# Substitutions in a minibinder against a putative Rhs family protein

The target was a putative Rhs family protein from bacteria.

Target sequence: MGGKNPYAYVSNPTGWIDPLGLTPCSDSGIKDWAVDEYGTLRGLVKGKNLGLDAHHAGQKAIMKNLVKNYDPNTGPAILVPKSGHTISRGDLGVVSRSTKNPRTGEKFTSARDLIARDIRELRRVYPEIPNKILKDLINMNKKMYPEIRFKCVDKVIK

Starting minibinder: NDEEEKENIQFLKILFEFAKDAFRDYKESGSKNKLFSARDWQAIFVKFLKEEIKKSPDSELLIKILSKVKENEELFEPFKDEIQ

This is the structural model for those sequences.
Amino acid sequence: MGGKNPYAYVSNPTGWIDPLGLTPCSDSGIKDWAVDEYGTLRGLVKGKNLGLDAHHAGQKAIMKNLVKNYDPNTGPAILVPKSGHTISRGDLGVVSRSTKNPRTGEKFTSARDLIARDIRELRRVYPEIPNKILKDLINMNKKMYPEIRFKCVDKVIK
Amino acid sequence: NDEEEKENIQFLKILFEFAKDAFRDYKESGSKNKLFSARDWQAIFVKFLKEEIKKSPDSELLIKILSKVKENEELFEPFKDEIQ
Repeated sequence: MGGKNPYAYVSNPTGWIDPLGLTPCSDSGIKDWAVDEYGTLRGLVKGKNLGLDAHHAGQKAIMKNLVKNYDPNTGPAILVPKSGHTISRGDLGVVSRSTKNPRTGEKFTSARDLIARDIRELRRVYPEIPNKILKDLINMNKKMYPEIRFKCVDKVIK
Repeated sequence: NDEEEKENIQFLKILFEFAKDAFRDYKESGSKNKLFSARDWQAIFVKFLKEEIKKSPDSELLIKILSKVKENEELFEPFKDEIQ
């Protein structure tokens, strides 16, 4: 127990990945389809010309009406290419920004309905997104906004 | 790989629970809007379930999920032809 291999000692207090760069995603520190708070993701890509946008899922425009004290900077988000977000991705177009629920023709009144739409749109426009990433988005919304996952909010939170 | 399969199965389980919860809300209220909510989550679950069946048709974990779907026939009645 006395002898230590110098190469086995890791002094990283944050627990980040091997500094020798053996991980496939270490060049920028930004992982494909990163999921985190919107403000964190925007901070990672702002000014770096990476061709990436932070995208809210659930949509900010509706969530601010459904969640008391909603803060868009802490809202669950995903890094996506500008193609499919602000620029058409060929025949796939862009992820929908409609505030209308396509099944009812009326504004979304349920975060579950909104999240269902946002996940469906991400799969449609970016079919390569791993299921784990979509799971992480759902779980983040569930954890951050516990009031929405099992109670359909029939009464709109003003 | 085994980790990817586990993640996909956990994803399906979450979608399944959301579909069940939304359908329960409809059953308790009779609300047409809650039925639409349930149908949205059911459609999402079925879409991802079909993708996983194509990738791993003999998965033991996936077979267990299919068994749970069969135990919930009322919930998935509109989608029964798509699941087989």

All structures and binding outcomes here were computed predictions, and none was measured in an experiment.

## F11D+F18R+D25V

The first design changed three residues on binder helix 1. F11 had rested against target N131, L134 and K135, F18 against target I138 and K142, and D25 had formed a salt bridge with target R112.

The predicted effect on binding was strongly detrimental, and the starting design remained the parent. No reliable pose emerged. Putting charges in place of two interface rings probably cost nonpolar packing, though no single substitution could be blamed.

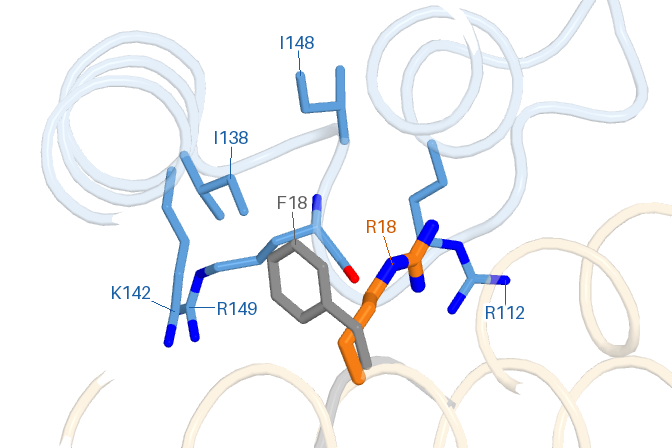
F18R overlaid on the parent's pose, with the old side chain gray, the new one orange, and target R112, I138, K142, I148 and R149 blue. In every panel, a dashed line is a polar contact in that particular model; the description keeps to bonds found in a majority of the models.

## F48W

On binder helix 2, F48 lay against target R123, N131 and L134. With tryptophan there, the design was flagged as probably looser than the parent in the prediction, and it was set aside. Its placement was uncertain, but the larger ring may have been too much for the space.

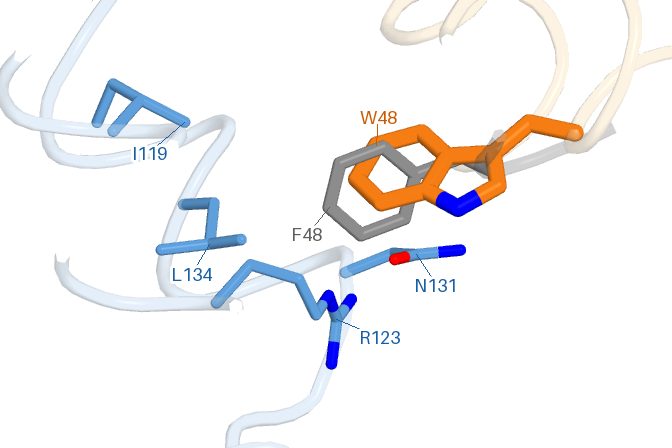
F48W beside target I119, R123, N131 and L134.

## F11S+D21A+I44V

Here three binder side chains got smaller. F11 had covered target N131, L134 and K135, D21 had grazed target R112 and F150, and I44 had sat on target A116.

Predicted binding after these substitutions was greatly reduced, and the parent stayed. The complex could not be modelled with confidence. Losing the F11 ring was again a suspect, although again it was not the only change.

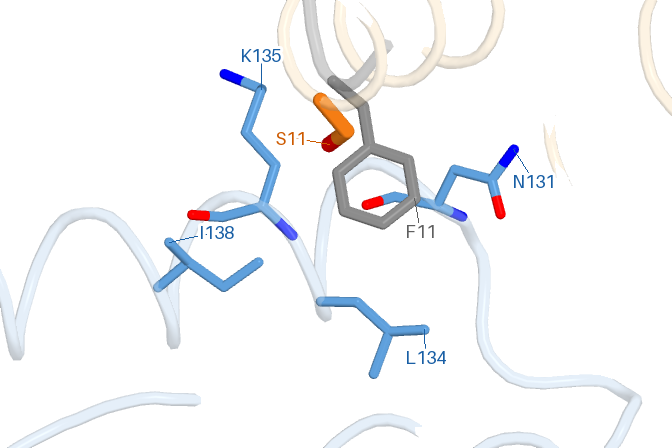
F11S overlaid on the parent's pose, with target N131, L134, K135 and I138.

## I44W

Binder I44, the helix 2 residue on target A116, was next enlarged on its own. Following I44W, the binder was expected to hold the target less tightly, so isoleucine stayed. No dependable pose was found. A small alanine lets a partner helix come close, and tryptophan plausibly obstructed that approach.

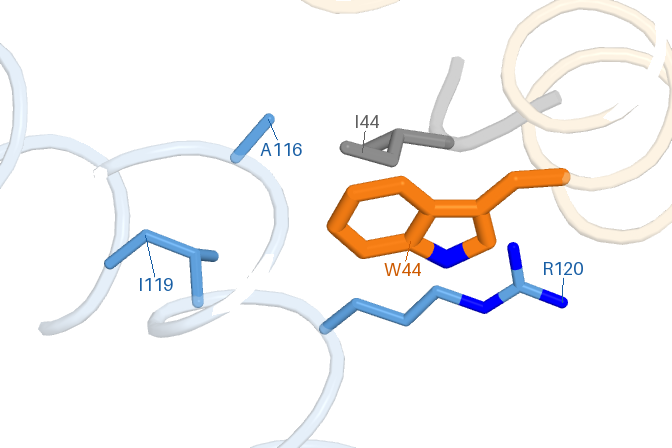
I44W beside target A116, I119 and R120.

## K34L

Near the start of binder helix 2, K34 leaned on target C152. The effect of leucine on modelled binding was favorable, and this design became the parent.

L34 only brushed target R112 and C152, while binder E52 gained a hydrogen bond to target N131. Such light contact hardly explained the gain. Removing a positive charge near target R112 may have helped.

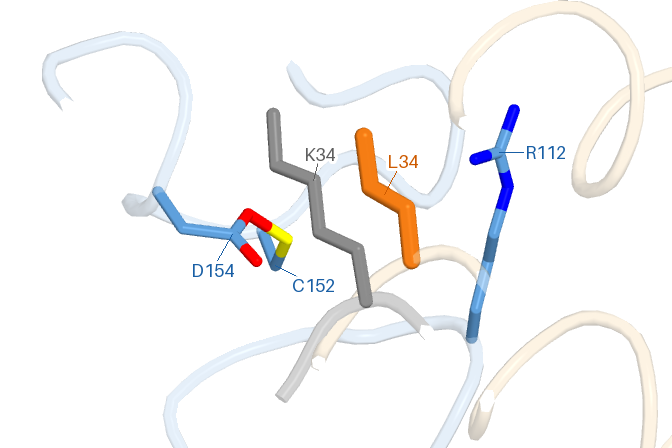
K34L beside target R112, C152 and D154.

## S31K

S31 sat in a binder loop and made no lasting contact with the target. The lysine design was flagged as a probably looser binder in the prediction and was dropped.

K31 did form a salt bridge with target D154, so the contacts left the loss unexplained. Exposed salt bridges often contribute little, because water already solvates both charges well.

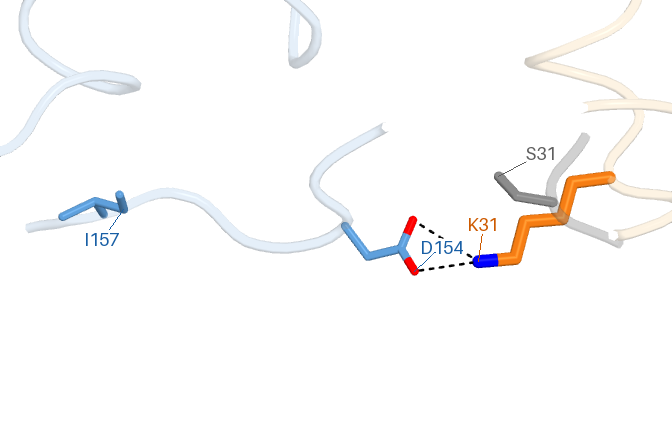
S31K beside target D154 and I157.

## F36E+A43M

Both substitutions fell on binder helix 2, where F36 lay against target R103 and A43 had no regular partner. Computed binding after the pair was greatly improved, and both were carried forward with K34L.

E36 made a salt bridge and a backbone hydrogen bond with target R103, and M43 reached target R103 and R120. Elsewhere, binder D40 gained a hydrogen bond to target N101, and some packing was rearranged. Pairing an arginine's charge while covering its hydrocarbon stem seemed a likely benefit, but the credit could not be divided.

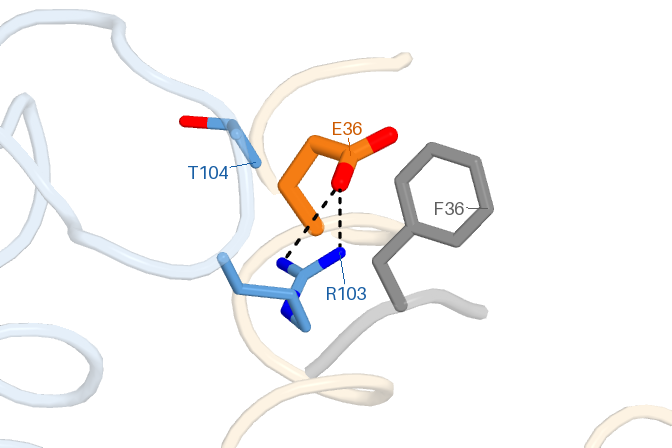
F36E beside target R103 and T104.

## N8R+N33H+K47Y

Binder N8 had hydrogen-bonded to target N131, binder N33 had skimmed target T109 and D113, and binder K47 had lain along target R123. Following the three substitutions, the design was predicted to bind far less tightly, and the parent stood.

There was no trustworthy pose to inspect. Arginine at position 8 might have broken the hydrogen bond and brought positive charge near target lysines, but that remained a guess.

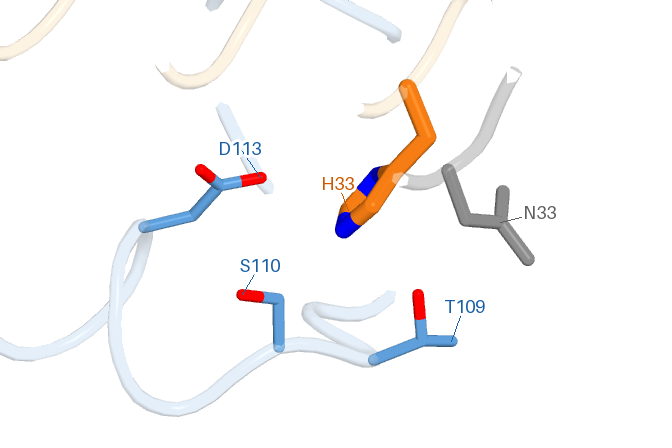
N33H beside target T109, S110 and D113.

## Q10I

Q10, on binder helix 1, made only glancing contact with target K135. The computed effect of isoleucine on binding was severely detrimental, so glutamine was retained.

I10 actually packed against that lysine, and the contacts offered no explanation for so large a loss.

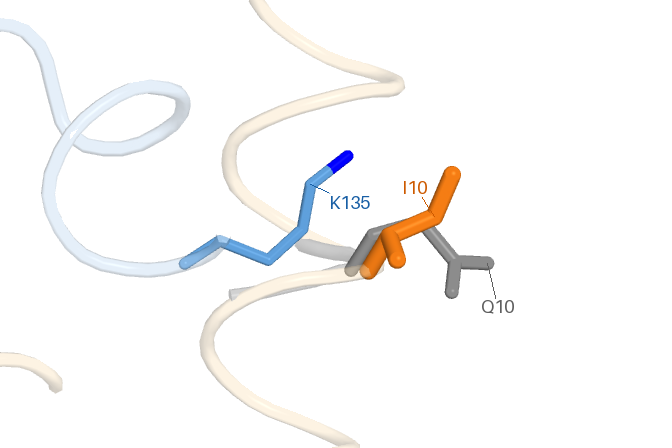
Q10I beside target K135.

## S37N+R39M

On binder helix 2, S37 made hydrogen bonds to target D113, including one involving the backbone, while R39 just reached target R103. The prediction flagged this pair as probably much looser than the parent, and neither was kept.

N37 packed against and hydrogen-bonded to target R112 and D113, but the backbone bond was gone. M39 settled against target R103. Asparagine may have crowded a spot suited to serine, though its effect was not isolated.

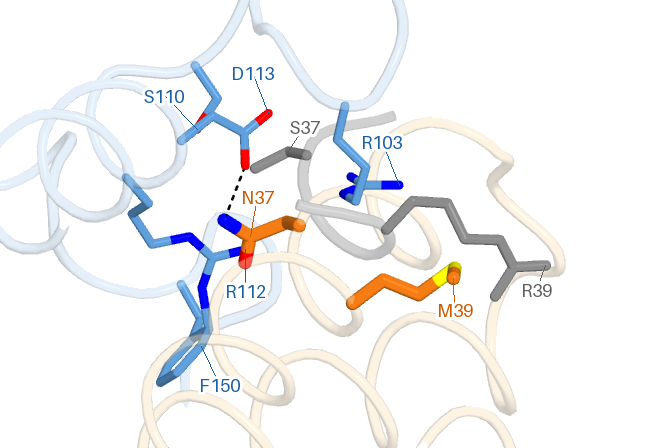
S37N+R39M among target R103, S110, R112, D113 and F150.

## I14K

I14, on binder helix 1, rested against target K135. Modelled binding after the change to lysine was sharply reduced, and the parent was unchanged.

The binder shifted, leaving K14 in faint contact with target N139. Binder E7 lost its packing on target K132, and binder N8 and F11 both left target N131 for other partners. Repulsion from target K135 and nearby lysines was a plausible cause.

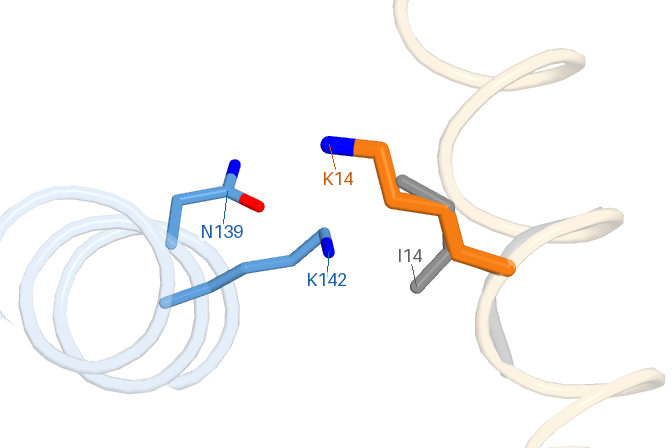
I14K with the parent overlaid on the new pose, beside target N139 and K142.

## F18Y

One turn along helix 1, binder F18 nestled against target I138, K142 and I148. Following the addition of a hydroxyl, the binder was expected to bind less tightly, and phenylalanine stayed.

Y18 kept target I138 but exchanged the other partners for target F150 and V153. The polar group perhaps fitted poorly in this largely nonpolar patch.

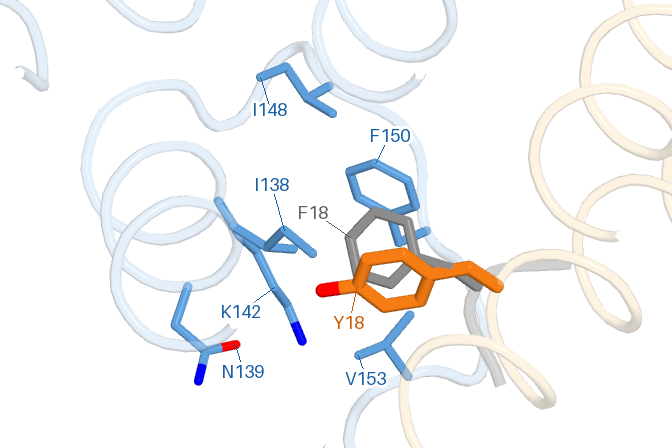
F18Y among target I138, N139, K142, I148, F150 and V153.

## D40Q

D40, on binder helix 2, had a hydrogen bond to target N101 and a salt bridge to target R103, but also sat near the like charge of target D113. The predicted effect of glutamine on binding was strongly detrimental, and it was not adopted.

Q40 lay against target R103 and hydrogen-bonded to target R120. Binder E36 lost its backbone bond to the first arginine, and binder M43 its packing on the second. Glutamine apparently gave up aspartate's interactions without supplying enough in return.

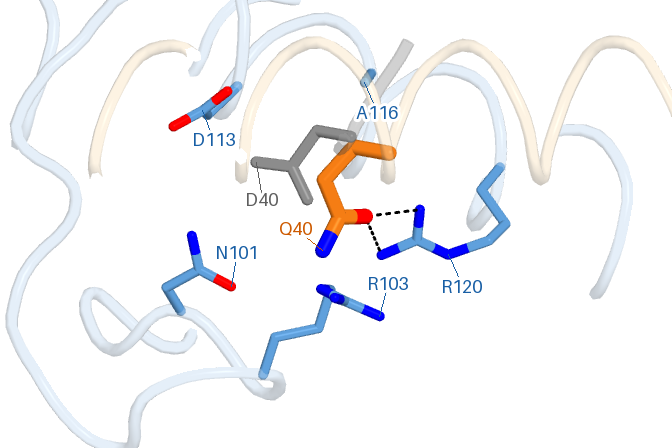
D40Q among target N101, R103, D113, A116 and R120.

## E28F+M43E

Binder E28, on helix 1, touched target C152, and binder M43 spanned target R103 and R120. This design was flagged as probably far looser in modelled binding, so the parent stayed.

F28 found no steady partner. E43 formed a salt bridge with target R120, as did binder D40, but the hydrogen bonds from binder E36 to target R103 and from binder D40 to target N101 disappeared. Charge pairing may have been a poor exchange for methionine's packing, though F28 could also have been responsible.

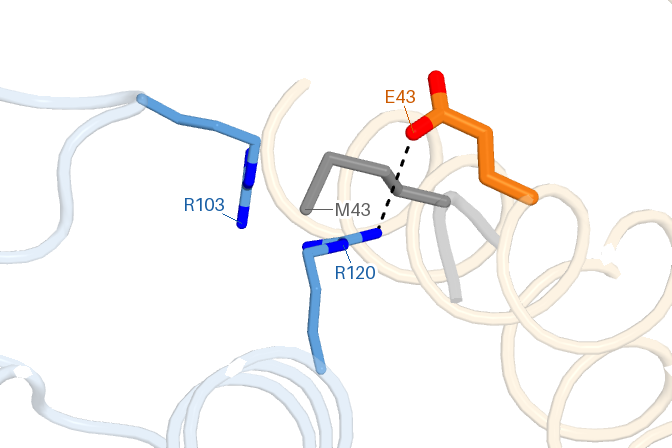
M43E beside target R103 and R120.

## A22F+D40M+K47Y

Binder A22, on helix 1, scarcely reached target F150. On helix 2, D40 bonded to target N101 and R103, and K47 lay along target R123. Predicted binding after these substitutions was improved, and this design became the parent.

F22 packed against target R112 and F150, M40 against target R103, D113, A116 and R117, and Y47 against target R120 and R123. Methionine, like glutamine, removed the charge near target D113, but its broader packing may have repaid the lost salt bridge. The individual contributions stayed unknown, and K47Y had now appeared in both a loss and a gain.

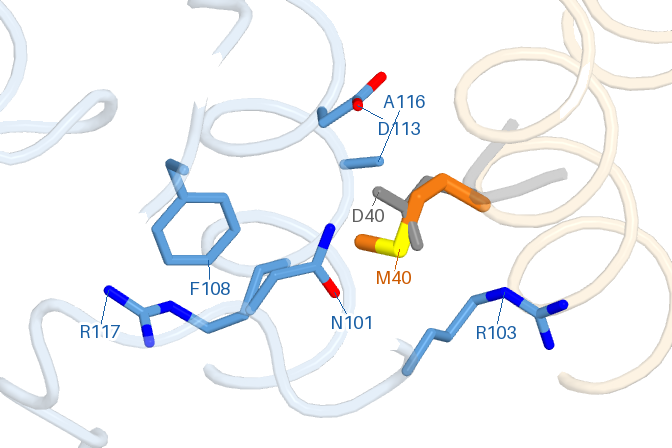
D40M among target N101, R103, F108, D113, A116 and R117.

## I14E

Binder I14, still against target K135, now became glutamate. Following I14E, the design was expected to bind about as tightly as the parent, which was retained.

E14 packed against the same lysine without forming a salt bridge. This suggested that the trouble with I14K had been the positive charge more than the loss of isoleucine.

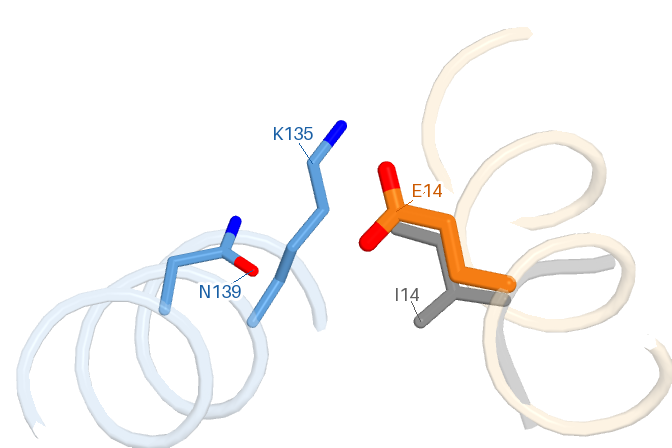
I14E beside target K135 and N139.

## F11Q+D25I+M40Y

Binder F11 covered target N131, L134 and K135, binder D25 grazed target C152, and binder M40 lay among target R103, D113, A116 and R117. The effect of replacing all three on computed binding was heavily detrimental, and the design was discarded.

No convincing pose remained. Tyrosine may have been too bulky at position 40. Every design that replaced F11 had also fared much worse, though always with other substitutions present.

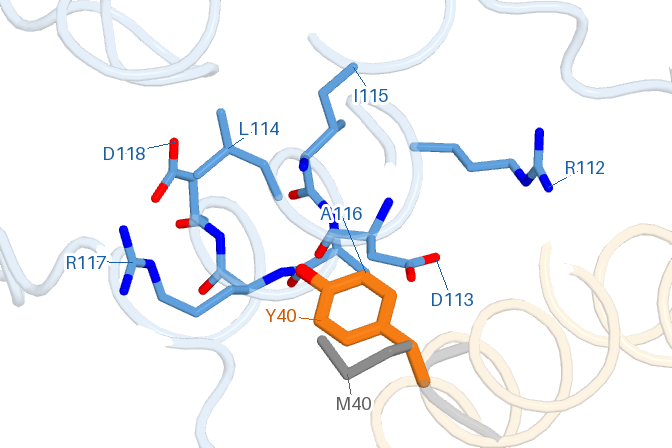
M40Y overlaid on the parent's pose, with target residues R112 through D118.

## E7Y+W41I

Binder E7 touched target K132 and formed a salt bridge with target K135. Binder W41 hydrogen-bonded to the backbone of target R112 and packed against target I115, A116, I138 and F150. The prediction flagged this pair as probably much looser, and the parent stood.

The binder could not be placed reliably. Isoleucine lacks tryptophan's broad ring and side-chain hydrogen bond donor, and tyrosine lacks glutamate's charge, so either loss could have mattered.

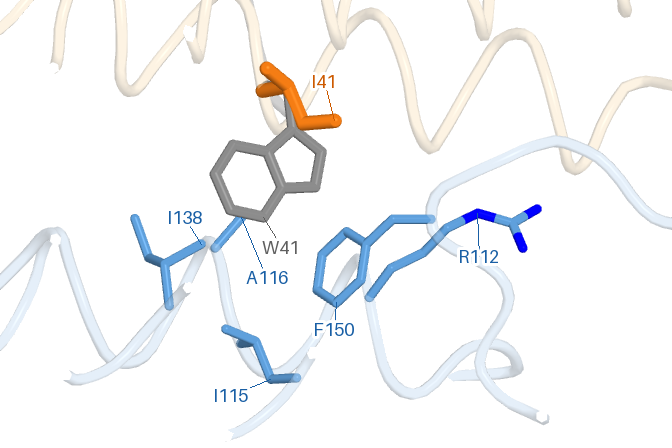
W41I overlaid on the parent's pose, with target R112, I115, A116, I138 and F150.

## A22F+K34L+F36E+D40M+A43M+K47Y

The best design overall carried these six substitutions. Its interface was modelled with confidence, and its predicted binding was far better than that of the starting design.

Final sequence: NDEEEKENIQFLKILFEFAKDFFRDYKESGSKNLLESARMWQMIFVYFLKEEIKKSPDSELLIKILSKVKENEELFEPFKDEIQ

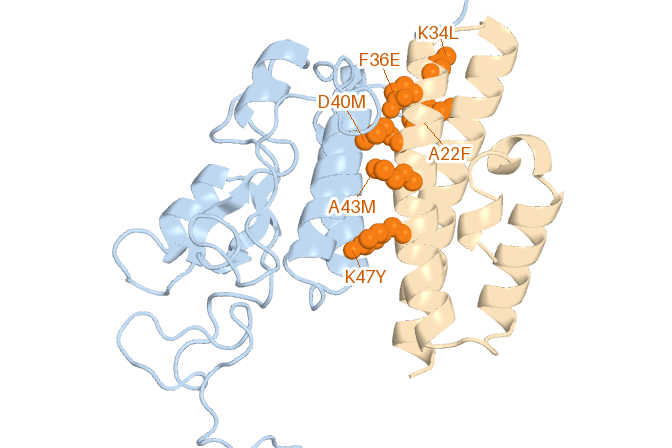
The whole final complex, with the target pale blue, the binder pale orange and the side chains that differ from the start as orange spheres.

So what did this target want? The predictions favored a nonpolar face across two binder helices. On helix 1, F11 covered target L134, F18 covered target I138, and F22 met target R112 and F150. On helix 2, W41, I44 and F48 together engaged target I115, A116 and I119. Binder M40, M43 and Y47 lay along target arginines, although each arrived with other substitutions.

Around that face, the favored design paired binder E7, E36 and E51 with target K135, R103 and R123, respectively. It also kept small hydrogen-bonding residues, with binder N8 at target N131 and binder S37 at target R112 and D113.

The predictions favored leucine over lysine at binder position 34, and disfavored lysine at 14 and 31, tryptophan at 44 and 48, tyrosine at 18, isoleucine at 10 and glutamine at 40. Combinations that removed binder F11 or W41 fared especially poorly, so both rings looked worth keeping.